# Side-chain changes in a minibinder against a bacteriophage protein

The starting design is a 65-residue minibinder with three helices and a glycine-containing loop after the first. It has no reliably predicted position on its target, a bacteriophage protein or possibly one domain of it. All structures here are computed, as is every judgement that a change strengthens, weakens or preserves binding.

Target sequence: MSTIVYGILSESGLVALRGEPVEIENNAGMTFGIHCNARKRPDDEQRFVVTNIETGMRAGWGATRDAAIASARQRVRDAIKRGTLARTLEAGIKTRDEILTRRDNAVMEGAA

Starting design, the first running best: MEKKKKFSEKEKKEIKELVDMMDDLGGMSSPEKYEKVKNKVLNDVYTGKLKAKDGFRAFLLSLVF

Computed backbone of the complex, before any changes:
């Protein structure tokens, strides 16, 4: 019902997609979206993808919406237990910002 | 049968953390590209071409470019 737009990193670069918000408990303030990749077959393990919006990175996936959400919840729980989630989030955000800055600089210089 | 073998216990821990971080939020590309880039980054770390601390950034940049 509610639809959000967020950016994900892909083979084609930064891509904006439409998905739905998904709440996944975490200790880092992360927000998540889920989308269906309609180009995938209905039984494809990556038919549904949960993305961390701040980084554009996949947090989980599955052949069904519920499987993708369960996958993401388990991955986040494991990361919390390992103590790496905040480091992964921070590193992911910094790298995403670096990519976006490089792209913006290239466009500005190309316009000259 | 690669060249790099000598890691301190600290470095071994850092390599494990890199692998964990790669998996914390999954890949952003096709499974094939994800595995190729992951393996390249890990090989560079194992051979000393790349410090484990820099591995996650290199991983993400390689997935995009």

## Step 1: M21->I + F56->L

The predicted binding outcome for M21->I + F56->L, relative to the running best, is a loss. Helix 1 gains a branched side chain and helix 3 loses an aromatic ring. Neither design docks convincingly, so contacts cannot explain the difference.

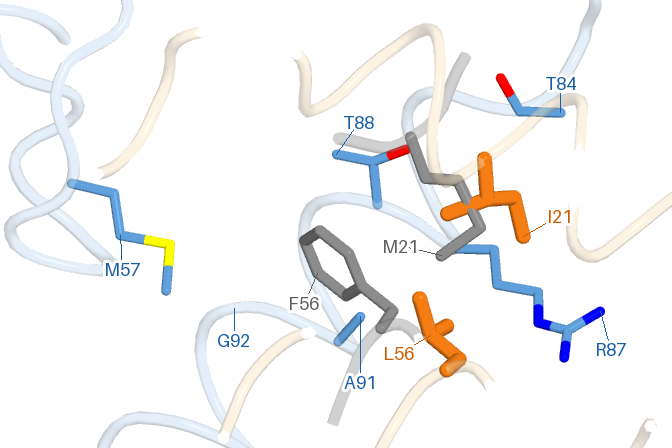
M21->I + F56->L near target M57, R87, T88 and A91, with old side chains gray, new ones orange and target residues blue. Here and below, any dashes link polar atoms that lie close in one sampled model; the text counts only contacts that most of the models share.

## Step 2: G26->K

With G26->K, the binder is predicted to bind about as before. The new loop lysine hydrogen-bonds to target R75 through its backbone, which requires no particular side chain. The change is not kept.

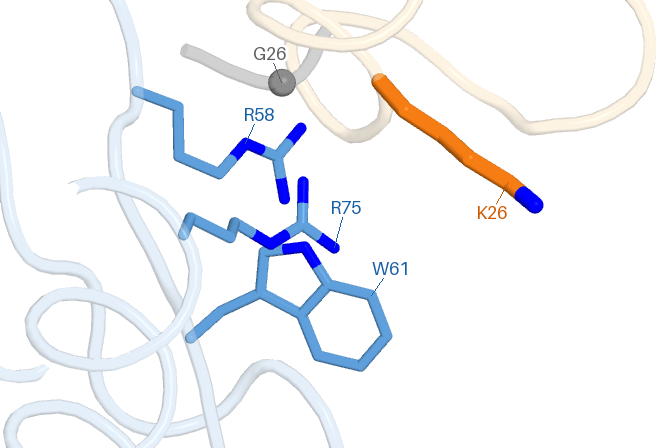
G26->K with target R58, W61 and R75.

## Step 3: K33->Y + L60->H

In the mutant K33->Y + L60->H, modelled binding is roughly preserved. Helix 2 loses a positive charge and helix 3 becomes more polar, but the placement stays uncertain, and the starting design remains the running best.

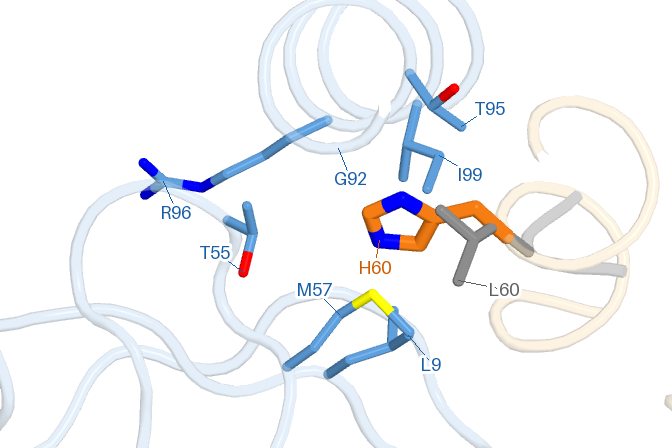
L60->H with target L9, M57, T95 and I99.

## Step 4: M21->K + L60->A

M21->K + L60->A is a predicted impairment. Both changes remove hydrophobic surface, from helices 1 and 3 respectively. That could cost packing against the target or within the binder, though no dependable pose shows which.

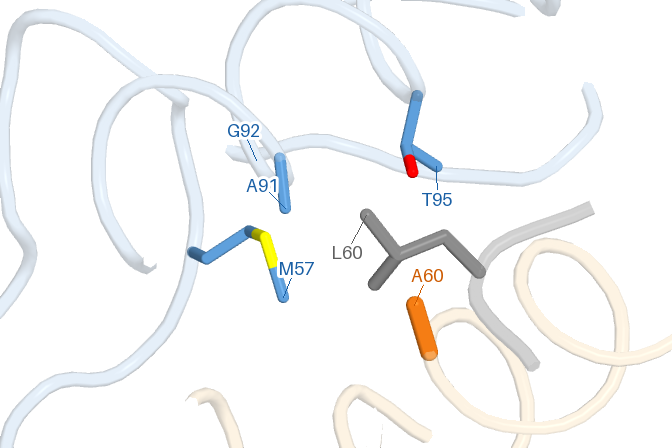
L60->A with target M57, A91, G92 and T95.

## Step 5: L25->F

Predicted affinity for L25->F is essentially unaltered. This loop position appears to tolerate a larger hydrophobic side chain, but the ring does not settle the binder on the target and is not retained.

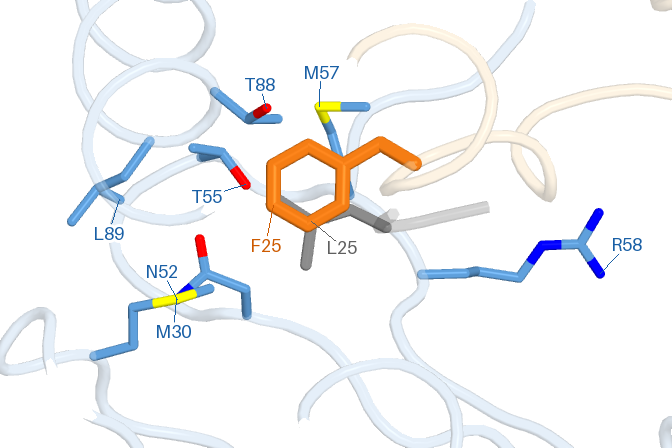
L25->F with target M30, N52, M57 and T88.

## Step 6: M21->K + D23->R

The computed outcome for M21->K + D23->R is a loss of binding. Helix 1 becomes more positive, which may suit this arginine-rich target poorly, although the pose is too uncertain to identify a repulsion.

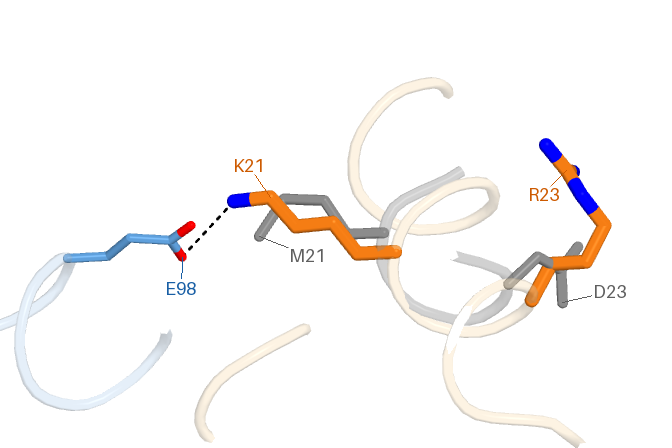
M21->K + D23->R with target E98, the old binder laid onto the new pose.

## Step 7: M21->L

Carrying M21->L, the binder is expected to bind less readily. This conservative change comes alone, so hydrophobicity by itself seems insufficient at position 21. Methionine's flexible, unbranched shape may matter, though there are no reliable contacts to confirm it.

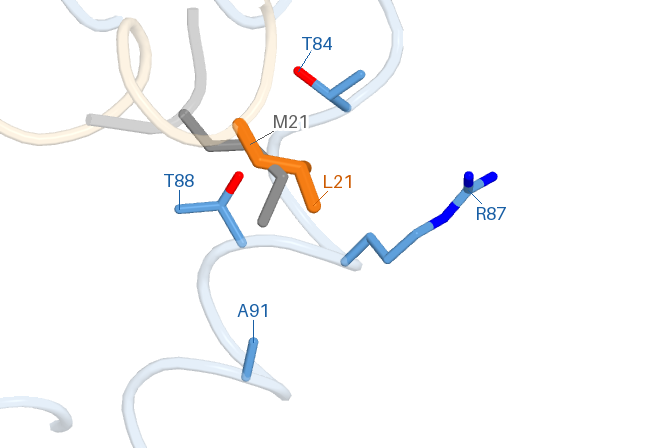
M21->L with target T84, R87, T88 and A91.

## Step 8: D24->T + L25->R

The mutant D24->T + L25->R shows diminished binding in the prediction. The end of helix 1 loses an acid, and the adjoining loop trades a hydrophobic residue for a positive one. With docking unresolved, neither change can be singled out.

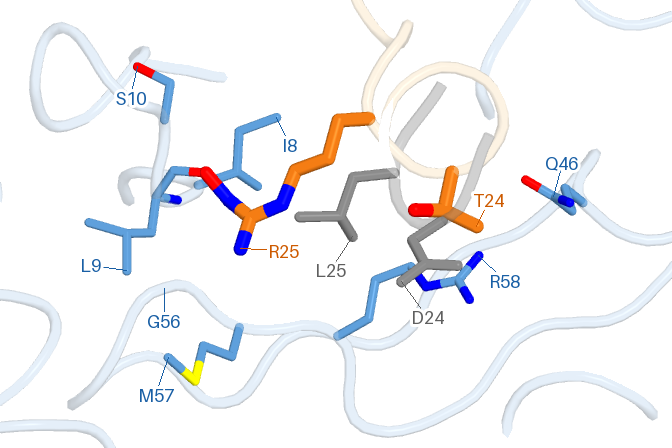
D24->T + L25->R with target I8, L9, M57 and R58, the old binder laid onto the new pose.

## Step 9: L25->E + P31->E

L25->E + P31->E is computed to impair binding. Acids replace the loop leucine and a helix 2 proline, and no firm pose emerges. Both charged replacements of L25 have accompanied losses while phenylalanine was tolerated, hinting at a hydrophobic preference.

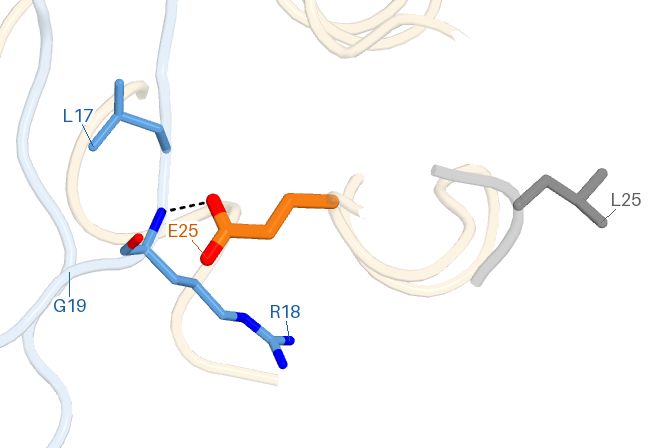
L25->E with target L17, R18 and G19, the old binder laid onto the new pose.

## Step 10: D24->N + G27->L

Predicted affinity for D24->N + G27->L is greatly improved, and the binder now takes a defined position. N24, on helix 1, hydrogen-bonds to target R82, T84 and T88 and packs against that last threonine. L27, in the loop, rests against L9 on a target strand.

Unlike aspartate, asparagine can both donate and accept hydrogen bonds through its side chain, which plausibly suits a site mixing hydroxyls with an arginine. Leucine supplies a hydrophobic surface that glycine lacks and may also restrain the loop. The credit cannot be divided, and both changes enter the running best.

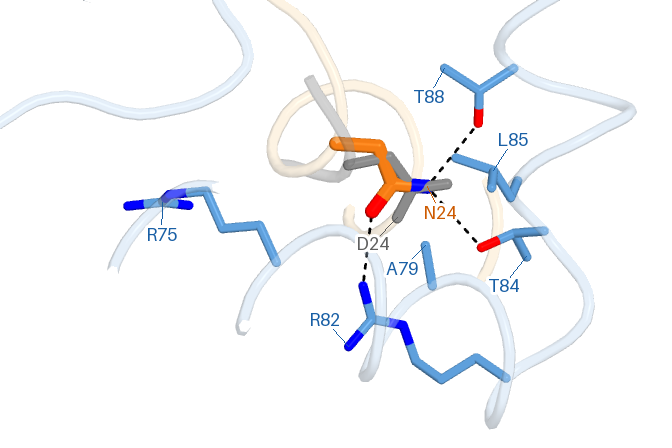
D24->N with target R75, A79, R82, T84 and T88.

## Step 11: D20->E + N24->Y

Against the new running best, the predicted outcome for D20->E + N24->Y is a large loss. D20, on helix 1, had lain against target R82 and T84, forming a salt bridge with the arginine. The variant has no settled pose. Glutamate keeps the charge but extends its reach, while tyrosine is probably too bulky to reproduce the hydrogen bonds of N24.

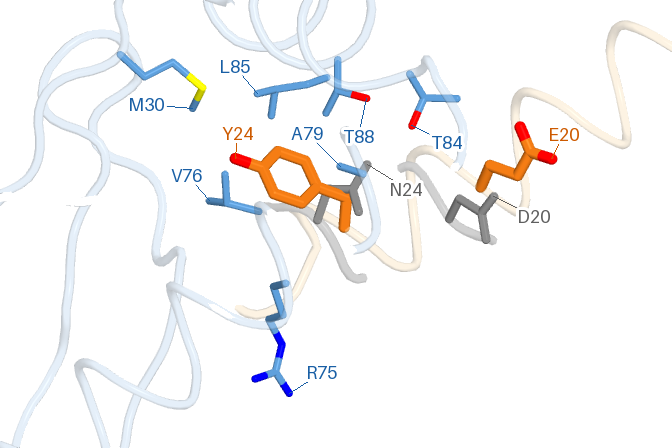
D20->E + N24->Y with target R75, A79, T84 and T88.

## Step 12: G26->K

With G26->K, the binder is now predicted to bind more readily. The lysine preserves glycine's backbone-to-backbone hydrogen bond with target R58 and adds packing against target W61 and R75. Its long hydrocarbon stem plausibly gains enough to offset the nearby positive charge of R75.

Elsewhere, N24 gains contact with target A79, while D20 loses its salt bridge to target R82 and M28 leaves target V49. The same change was neutral in step 2, suggesting that it helps only once the loop is positioned. It is carried forward.

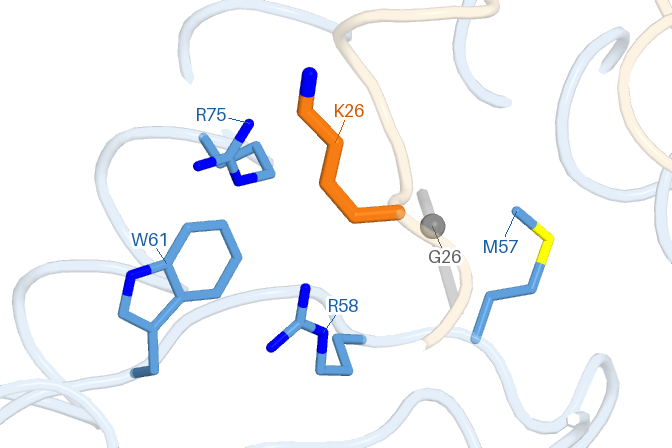
G26->K with target M57, R58, W61 and R75.

## Step 13: M21->W + D23->M

In the mutant M21->W + D23->M, modelled binding is sharply diminished and the docking becomes uncertain. M21 had packed against target R87 and T88, where tryptophan may not fit. D23 had hydrogen-bonded to target R75 through the backbone. Methionine could in principle do likewise, but it removes a negative charge near that arginine.

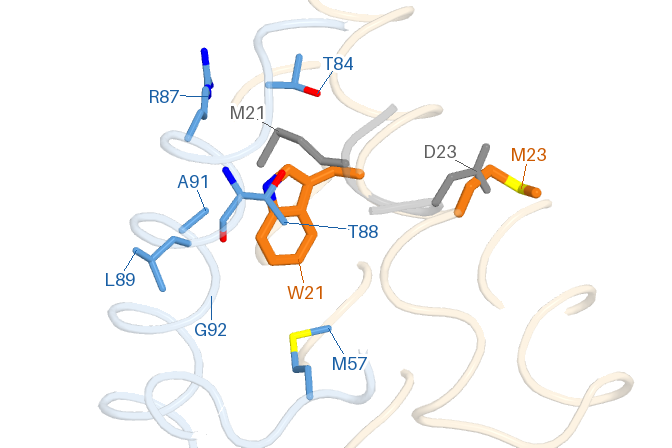
M21->W + D23->M with target M57, R87, T88 and A91, the variant laid onto the earlier pose.

## Step 14: M21->S + L63->Y

M21->S + L63->Y is predicted to be a severe impairment, leaving no clear pose. Serine is probably too short to replace methionine against target R87 and T88. L63, on helix 3, only grazed target E11, though a tyrosine there could disturb the binder's own packing.

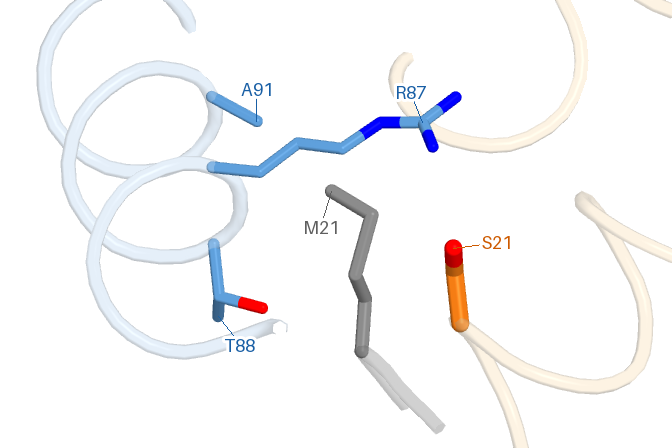
M21->S with target R87, T88 and A91.

## Step 15: L60->Q + L61->F

Expected affinity for L60->Q + L61->F is heavily compromised, and the defined placement is lost. On helix 3, L60 had contacted target M57 and T95, while L61 nestled among T95, E98, I99 and R102 of a target helix. Glutamine makes the first contact polar, and phenylalanine may crowd the second.

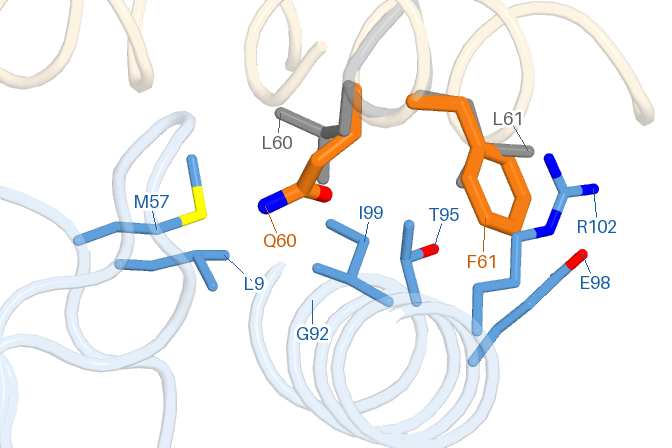
L60->Q + L61->F with target M57, T95, I99 and R102, the variant laid onto the earlier pose.

## Step 16: K33->Y + K53->R

The computed binding outcome for K33->Y + K53->R is a large loss, with no dependable pose. Tyrosine cannot maintain the salt bridge from K33 to target E11, whereas K53, on helix 3, had no consistent target contact. The bridge is the likelier cause, though it is not isolated. K33->Y may have been tolerated in step 3 because there was no established interface to disrupt.

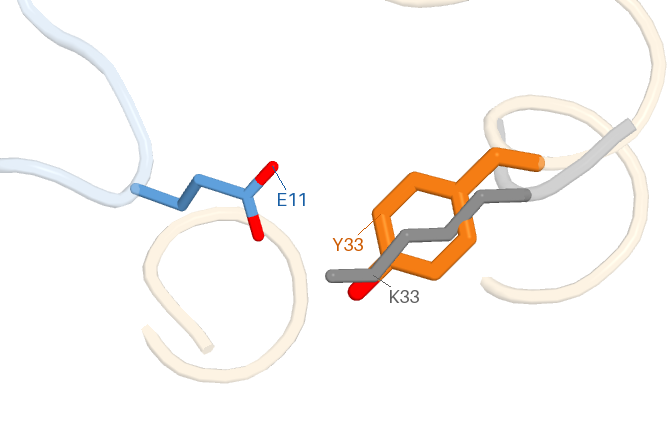
K33->Y with target E11, the variant laid onto the earlier pose.

## Step 17: F56->N + L61->I

With F56->N + L61->I, the binder is predicted to bind far less readily and no longer docks reliably. F56 had covered target T88 and A91, a surface that small, polar asparagine would probably leave exposed. Isoleucine branches closer to the backbone than leucine and may fit poorly around target T95 and I99.

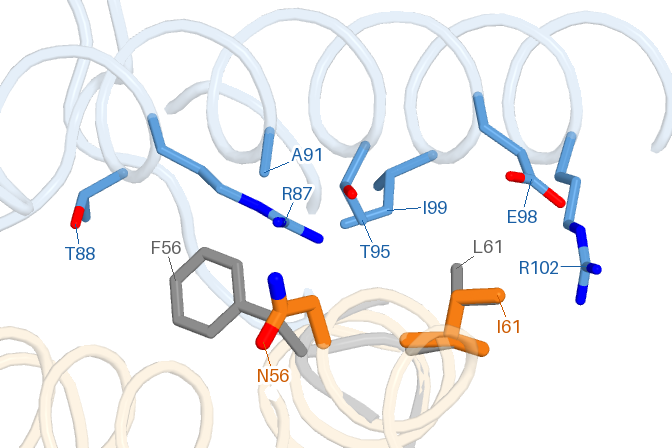
F56->N + L61->I with target T88, A91, T95 and I99, the variant laid onto the earlier pose.

## Step 18: M28->E + F56->H

The mutant M28->E + F56->H has greatly diminished predicted binding and an unresolved pose. M28, in the loop, only brushed target I8, L9 and R58, but glutamate brings a charge toward two hydrophobic residues. Histidine keeps a ring at position 56, yet is smaller and more polar, so it may cover target T88 and A91 less well.

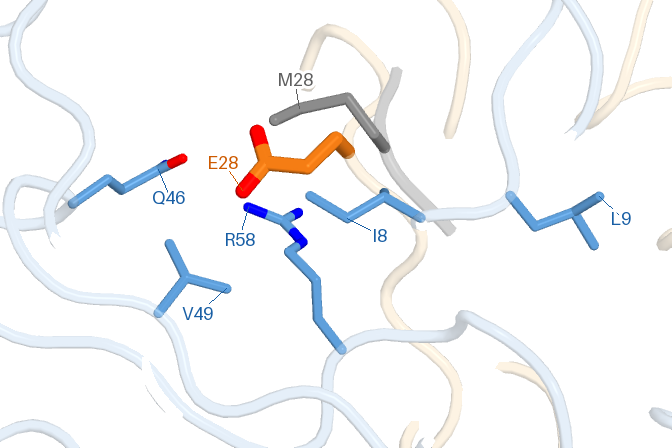
M28->E with target I8, L9, V49 and R58, the variant laid onto the earlier pose.

## Step 19: E17->D + L63->I

E17->D + L63->I is a predicted improvement, and both changes are kept. On helix 1, the shorter D17 retains the salt bridge to target R87 and adds packing against target T84. I63, like the leucine before it, hardly reaches target E11.

Elsewhere, E14 also pairs with target R87, L27 gains target M57, and M28 packs against target I8, while K26 loses its packing on target R75. The gain may reflect a closer seating of helix 1 and the loop, but it cannot be assigned to either change alone.

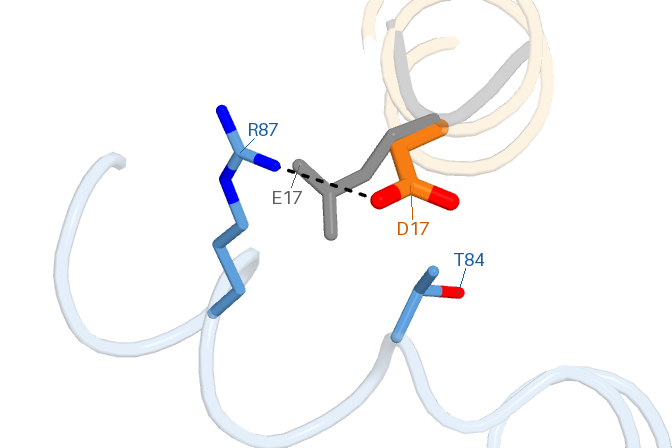
E17->D with target T84 and R87.

## The resulting design

The best design overall carries E17->D + D24->N + G26->K + G27->L + L63->I. Its interface is confidently modelled, and its predicted binding is far better than that of the start.

Final sequence: MEKKKKFSEKEKKEIKDLVDMMDNLKLMSSPEKYEKVKNKVLNDVYTGKLKAKDGFRAFLLSIVF

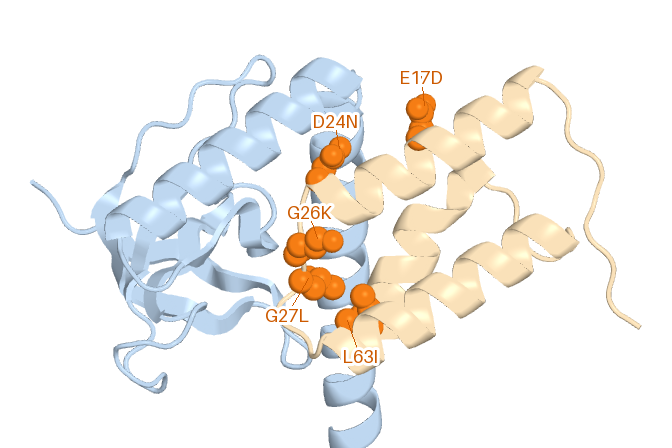
The final complex, with the target pale blue, the binder pale orange and side chains that differ from the start as orange spheres.

## What the target wants from a binder

On helix 1, the predictions favor acids at 14 and 17 to pair with target R87, and a compact amide at 24 to hydrogen-bond with target R82, T84 and T88. D20 and M21 pack along this same surface. Every variant replacing M21 fared worse, even the lone change to leucine.

In the loop, they favor hydrophobic side chains: L25 against target M30, M57 and A59, L27 against target L9 and M57, and M28 against target I8. Position 26 suits a long side chain that reaches target W61 while its backbone bonds to target R58.

On helix 2, a positive residue at 33 complements target E11. Helix 3 offers a hydrophobic face, with F56, L60, L61, V64 and F65 running along the target helix from T88 to R103. The binder's R57 pairs with target E98, despite lying near target R102.

The predictions disfavor polar replacements at 56 and 60, charges at 25 and 28, extra bulk at 21 and 24, reshaping L61, and removing the charge at 33. These cautions rest on paired changes, so they apply more firmly to the combinations than to any single residue.